# Reading the interface between a minibinder and a GIY-YIG nuclease

The target is a GIY-YIG nuclease family protein from Microbacterium.

Target sequence: MPYTYMLRCSDGTLYVGSTVDLDRRLAQHQAGEGAAYTKRRRPVELFWAGEFERIDEAFAWEKRLQGWSHAKREAFAAGGLDAVVGWSARQRRLDRAPVDDRDEREETG

Starting minibinder: GKEDRALADRIYEMLAAVFEALDNRPDSMEEYRRLWRRAQEALALTKRLKNGRARRRLRSFALALMGTIEFQAADLAQ

Here is the predicted structure of the unmutated complex.
């Protein structure tokens, strides 16, 4: 079953991934065999997961979420698509100066 | 038609296999080179698709996988 998922890392950051076997992938991350990012930031905890019919859908969502700030990822996990509609426009309105880097976090992985 | 759908299914299965191999985290550069070649082959096959939606979806999947291969391979070198 294809999934897109987010892990809460030990440093508080959110790692984004996709998989066809969520239980196996989580075990890999916990064992330090998942990714360099999560290996250095264990223990990790499953924060959110979304199920998909197709691998390409889950993978496309992984790439989309990886481009988001940590704040936006948290909003999506809590409130779904509705919480992130217009997100970028709202952030630009709150910051009249060029890009406010404080509202965006570097993607994990 | 039927031939176009069969080709799309074949390309999808090729790319799904690449994804599954990456999901298991290859431990050699040889495997990453093999996966890259497989993704390239799948990408080339998308040009034969008559269905534009299927072609666009599978092309995007292939290109994103090639980016993932590059990223994981670089990470392996550390």
């Amino acid at each position: 079953m294809p999934y897109t998922y987010m892990l809460r890392c030990s440093d508080g950051t959110l790692y984004v991934g996709s998989t066809v076997d969520l239980d196996r992938r989580l075990a890999q991350h916990q064992a330090g065999e998942g990714a360099a990012y999560t290996k250095r930031r264990r223990p990790v905890e499953l924060f959110w997961a979304g199920e998909f019919e197709r691998i390409d859908e889950a993978f496309a969502w992984e790439k989309r979420l990886q481009g988001w700030s940590h704040a936006k990822r948290e909003a999506f996990a809590a409130g779904g698509l509705d919480a992130v509609v217009g997100w970028s426009a709202r952030q630009r309105r709150l910051d009249r100066a060029p890009v406010d880097d404080r509202d965006e976090r570097e993607e994990t992985g | 038609g039927k031939e176009d759908r069969a080709l799309a299914d074949r390309i999808y299965e090729m790319l799904a296999a690449v994804f599954e191999a990456l999901d298991n985290r290859p431990d050699s550069m040889e495997e990453y080179r093999r996966l890259w070649r497989r993704a390239q082959e799948a990408l080339a096959l998308t040009k034969r698709l008559k269905n534009g939606r299927a072609r666009r979806r599978l092309r995007s999947f292939a290109l994103a996988l090639m980016g993932t291969i590059e990223f994981q391979a670089a990470d392996l070198a550390q």

Nothing here comes from an experiment: the structures and the effects on binding are all computed predictions.

## Along the binder's third helix

What happens when L65K puts a charge in place of a leucine on the binder's helix 3?

Result: The mutant scores far below the starting design. Leu65 rests against the target's Phe59, whereas with Lys65 no reliable bound arrangement emerges. A charged side chain is probably a poor partner for that aromatic ring.

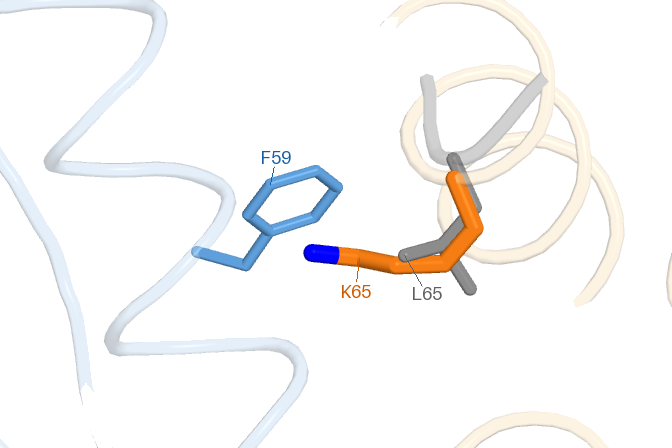
L65K laid onto the earlier design's pose, with the old side chain gray, the new one orange and the target's Phe59 blue. These views use one predicted model apiece and draw its polar contacts as dashes; the text counts only contacts that most of the models share.

How does D75E, which lengthens an acidic side chain by one methylene, fare?

Result: It is expected to enhance affinity, and this mutant becomes the working design. Asp75 only grazes the target's Ala36, while Glu75 lies against it and hydrogen-bonds to its backbone. The added reach seems to outweigh the nearby negative charge of the target's Glu107.

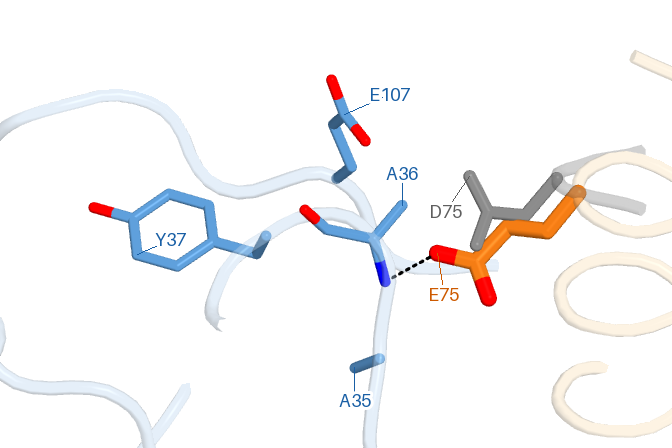
D75E with the target's Ala35, Ala36, Tyr37 and Glu107.

And if E75F puts an aromatic ring there?

Result: The mutant is inferior to the working design by the score. Phe75 still meets the target's Ala36 and removes the like-charge pairing with Glu107, but it loses the hydrogen bond. That bond is therefore the likely source of glutamate's advantage.

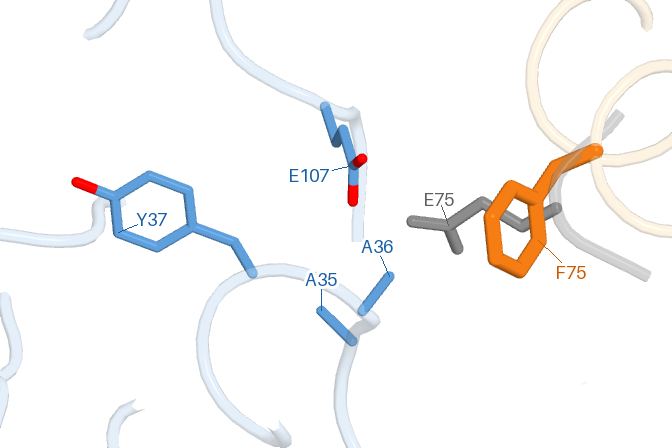
E75F beside the target's Ala36 and Glu107.

What does L65K do now that the binder carries Glu75?

Result: A much weaker binder is expected. Once again, replacing the leucine that touches the target's Phe59 leaves no dependable model of the complex, and Glu75 does not compensate.

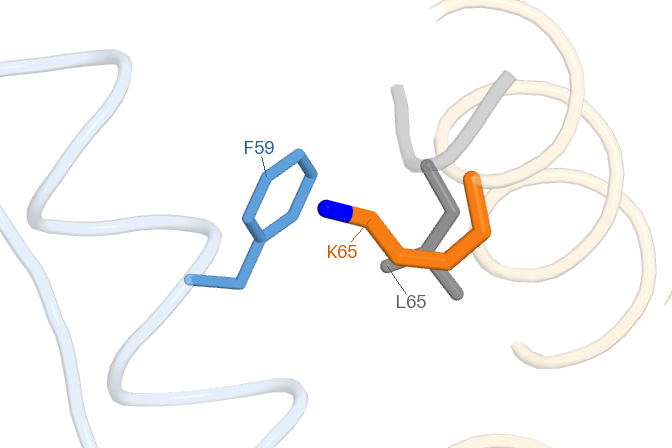
L65K next to the target's Phe59.

## Around the target's Arg25 and Phe59

What follows from D23H, in the binder's helix 1?

Result: The mutation is expected to reduce affinity. Asp23 forms salt bridges with the target's Arg24 and Arg25 and hydrogen-bonds to Thr19 and the Val20 backbone. His23 trades these for a bond to the target's Ser18 backbone and packing against Thr19 and Arg25. Neighbouring contacts shift too, but the missing negative charge is the likeliest cause.

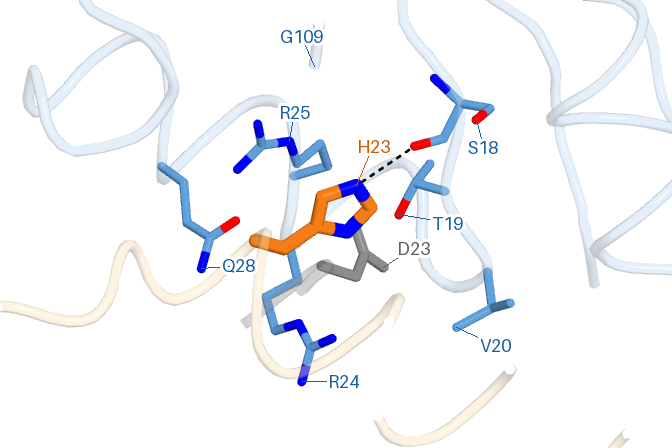
D23H among the target's Ser18, Thr19, Val20, Arg24 and Arg25.

Back on helix 3, how does F61L, aromatic to aliphatic, compare?

Result: It scores far below the working design. Phe61 sits against the target's Ile55, Asp56 and Phe59, and the leucine mutant cannot be placed on the target with confidence. Hydrophobicity alone appears insufficient here.

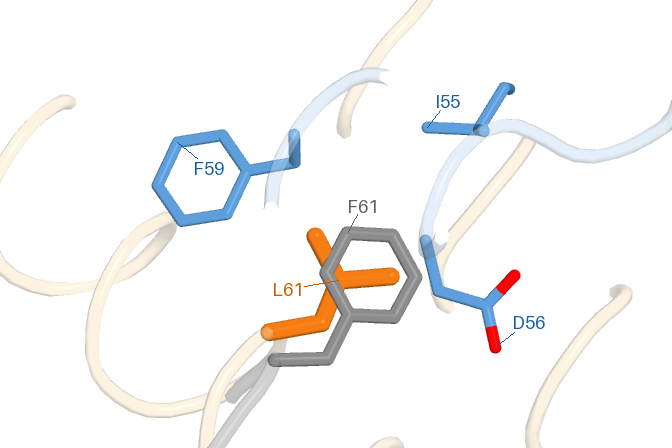
F61L facing the target's Ile55, Asp56 and Phe59.

The binder's loop residue Arg25 lies near the target's own Arg25. What does R25Y do?

Result: This mutant is expected to be a weaker binder. The arginine hydrogen-bonds to the target's Gly34 backbone and touches Ala35. Tyrosine ends the like-charge pairing, contacts the target's Arg25, Gly34 and Ala35, and bonds to the Ala35 backbone instead. Meanwhile the binder's Asn24 loses its bond to the target's Arg24, and Glu75 its packing against the target's Ala36, so the ring may fit only by disturbing its surroundings.

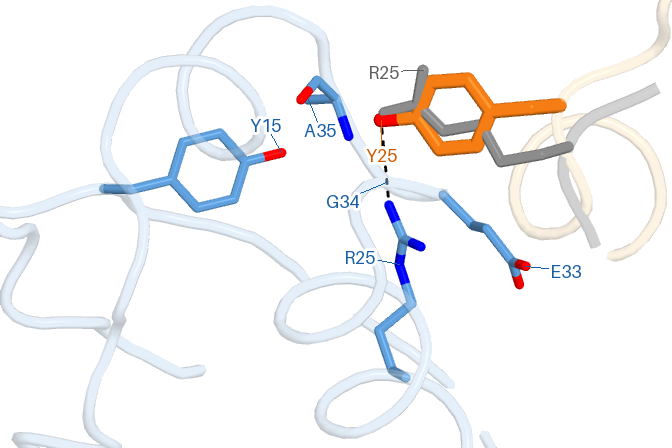
The binder's R25Y with the target's Arg25, Gly34 and Ala35.

What about F61V, which installs a short, branched side chain?

Result: By the score, it is far inferior. With valine replacing the ring that meets the target's Ile55, Asp56 and Phe59, the binding mode becomes uncertain. Leucine and valine both seem too small, or unsuited in shape, to cover this patch.

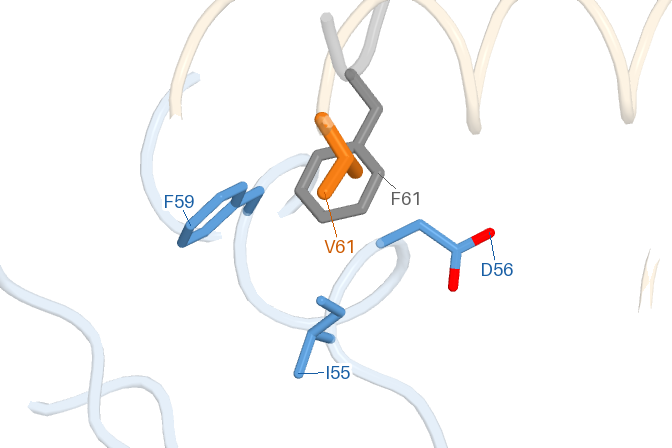
F61V opposite the target's Ile55, Asp56 and Phe59.

One helical turn along, how does A64I play out?

Result: It is expected to reduce affinity sharply. The methyl group of Ala64 already touches the target's Phe59, and Ile64 yields no convincing complex. There is probably too little room for the extra bulk.

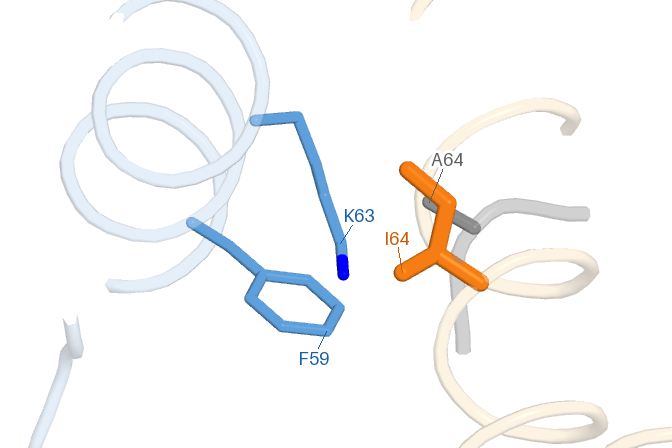
A64I near the target's Phe59 and Lys63.

## Where both helices face the target's Arg54 to Lys63

What comes of Y12D, which swaps a helix 1 tyrosine for an acid?

Result: The mutant scores about level with the working design and is not kept. Tyr12 leans on the target's Arg54 and Asp56 and hydrogen-bonds to the Ile55 backbone. Asp12 gives all that up and sits near the like-charged Asp56, while the binder's Arg57 loses its salt bridge to the target's Glu57. The contacts do not explain why this costs so little.

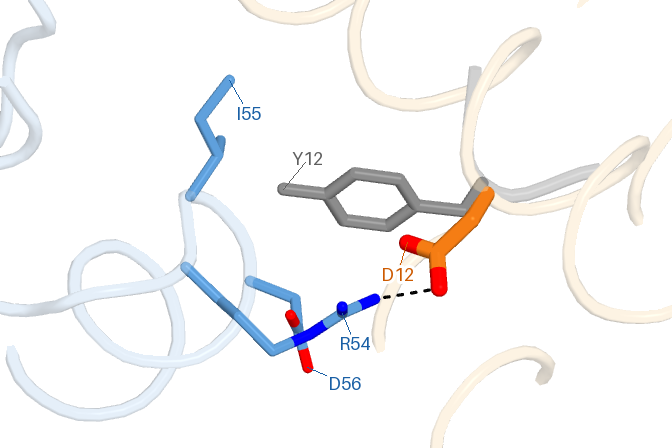
Y12D with the target's Arg54, Ile55 and Asp56.

How does the design respond to F19A, further along helix 1?

Result: This is expected to be a far weaker binder. Phe19 spans the target's Ser18, Thr19, Val20, Ile55 and Phe59, and with alanine no trustworthy bound structure is found. A methyl group presumably cannot bridge the target's strand and helix as the ring does.

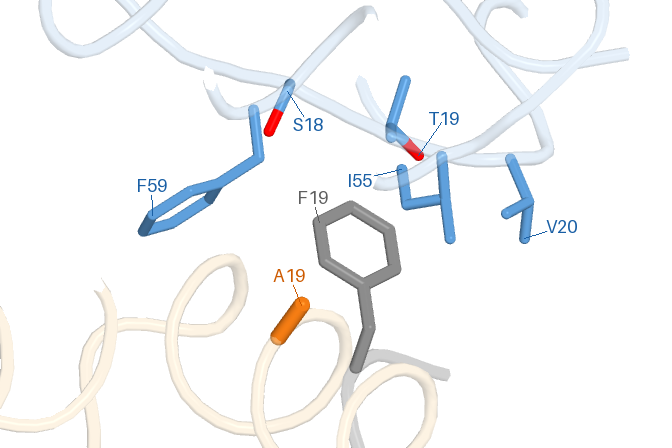
F19A amid the target's Ser18, Thr19, Val20, Ile55 and Phe59.

What is the effect of F71R on helix 3?

Result: The mutant scores below the working design. Phe71 lies against the target's Glu107. Arg71 forms no salt bridge with that acid and instead ends up near the target's Lys63, so lost packing and charge repulsion may both contribute.

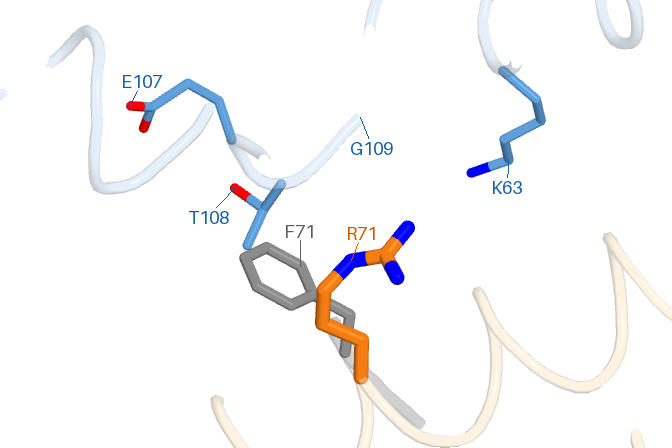
F71R with the target's Lys63, Glu107, Thr108 and Gly109.

And R57Y, which turns a charge into a ring on the same helix?

Result: A large reduction in affinity is expected. Although Arg57 touches the target's like-charged Arg54, it forms salt bridges with Asp56 and Glu57. The tyrosine mutant has no well-defined position on the target, suggesting that this acidic patch needs a positive partner.

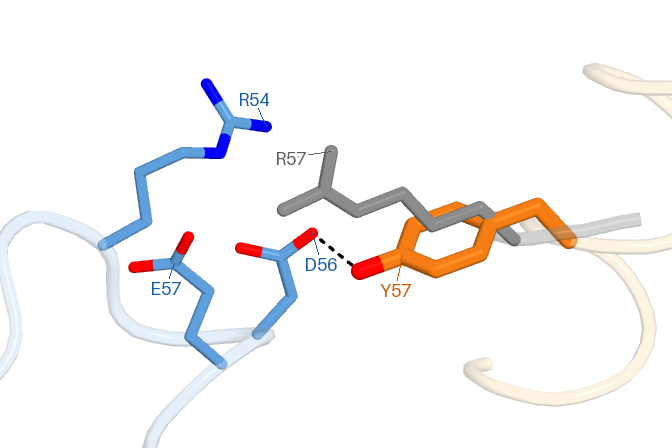
The binder's R57Y with the target's Arg54, Asp56 and Glu57.

Where does F19I, which keeps a sizeable hydrophobic side chain, land?

Result: It is far inferior by the score. Like alanine, isoleucine gives no credible complex. The surface running from the target's Ser18 across to Phe59 seems to call for the breadth of phenylalanine.

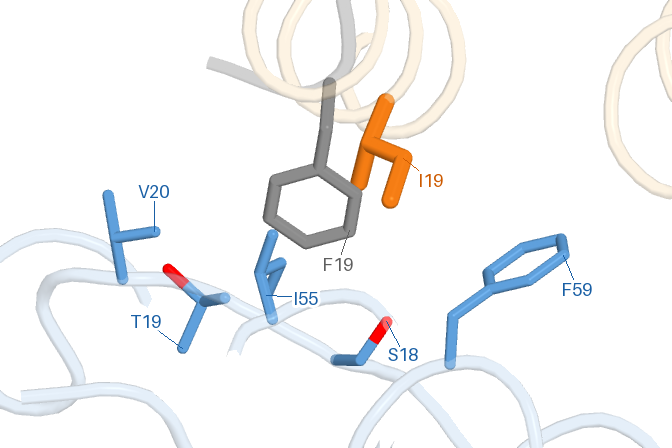
F19I amid the target's Ser18, Thr19, Val20, Ile55 and Phe59.

## The binder's loop and its small helical residues

What does R25W bring to the binder's loop?

Result: The mutant scores far below the working design. Trp25 merely brushes the target's Arg25, losing the arginine's contacts with Gly34 and Ala35. The binder's Asp23 and Asn24 also lose their respective hydrogen bonds to the target's Val20 and Arg24. Both rings tried here appear to unsettle the region, the larger one more so.

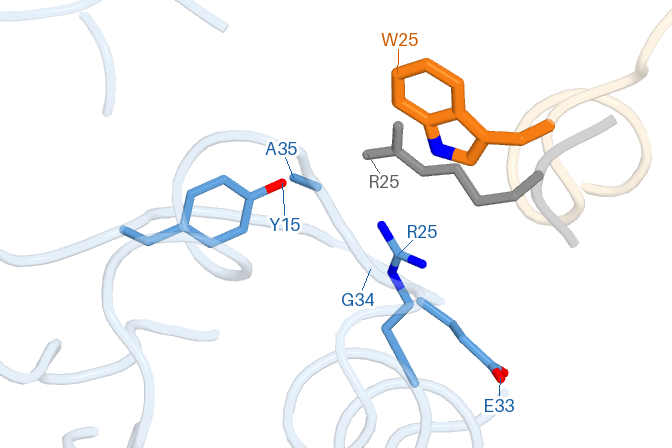
The binder's R25W with the target's Arg25, Gly34 and Ala35.

What happens when G67Q adds a side chain to helix 3?

Result: Predicted affinity is essentially unchanged, and Gly67 stays. Neither residue makes a lasting contact with the target, which may explain the indifference. Glu75 loses its packing against the target's Ala36 at no evident cost.

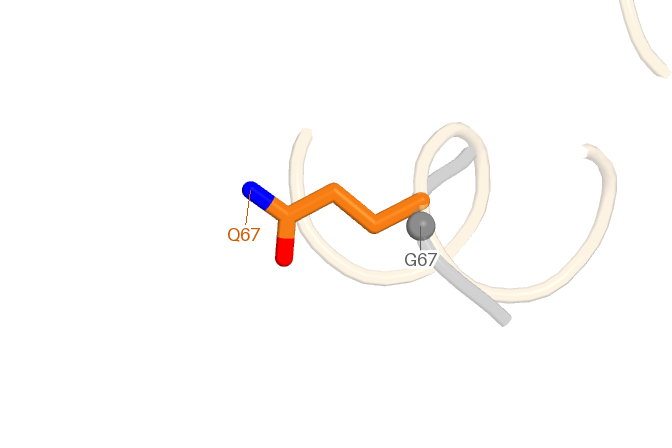
G67Q, with no target residue close enough to be drawn.

How does A16S, adding a hydroxyl on helix 1, compare?

Result: The mutant is superior by the score and becomes the working design. Alanine and serine both only skim the target's Ile55, so the contacts leave the gain unexplained.

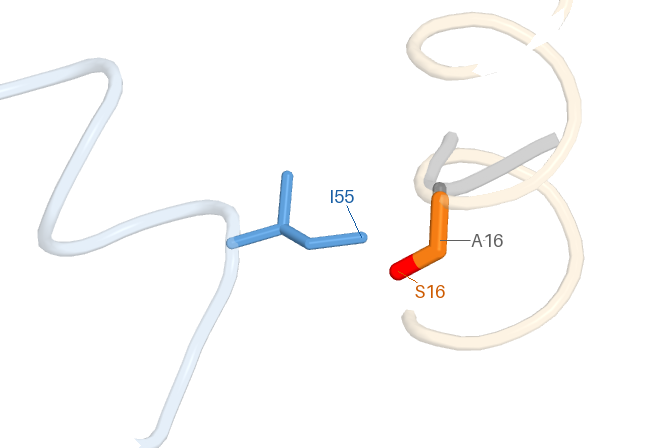
A16S beside the target's Ile55.

With Ser16 in place, what does removing a methyl group through A64G do?

Result: The mutant is expected to be a stronger binder, and the mutation is kept. Ala64 presses on the target's Phe59, whereas Gly64 makes only glancing contact with Phe59 and Lys63. The binder's Arg57 also stops packing against the target's Arg54. Taken with A64I, this suggests a tight spot where less bulk lets the helix sit more comfortably.

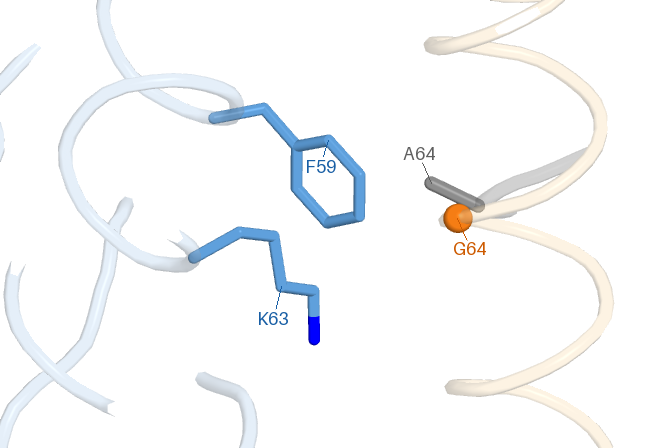
A64G near the target's Phe59 and Lys63.

## The interface as a whole

The best design of the series carries A16S, A64G and D75E. It scores far above the starting design, and its interface is predicted with confidence.

Final sequence: GKEDRALADRIYEMLSAVFEALDNRPDSMEEYRRLWRRAQEALALTKRLKNGRARRRLRSFALGLMGTIEFQAAELAQ

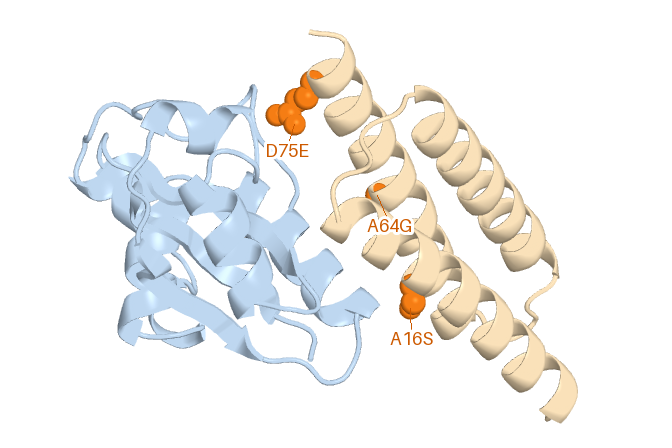
The whole final complex, with the target pale blue, the binder pale orange and the side chains that differ from the start as orange spheres.

So what does this target want? The predictions favor a hydrophobic centre, with the binder's Phe19 and Phe61 covering the target's Ile55 and Phe59, and Leu65 alongside. Around it they favor matched polar groups: Asp23 for the target's Arg24 and Arg25, Arg57 for its Asp56 and Glu57, and the binder's Arg25 and Glu75 for the backbone of its Gly34 and Ala36. They also prefer phenylalanine at binder position 71, glycine at 64 and, for unclear reasons, serine at 16. Positions 12 and 67 tolerate the one substitution tried at each.

On the binder, the predictions argue against smaller aliphatic residues at 19 or 61, bulk at 64, positive charge at 65 or 71, and rings in place of the charged side chains at 23, 25, 57 and 75.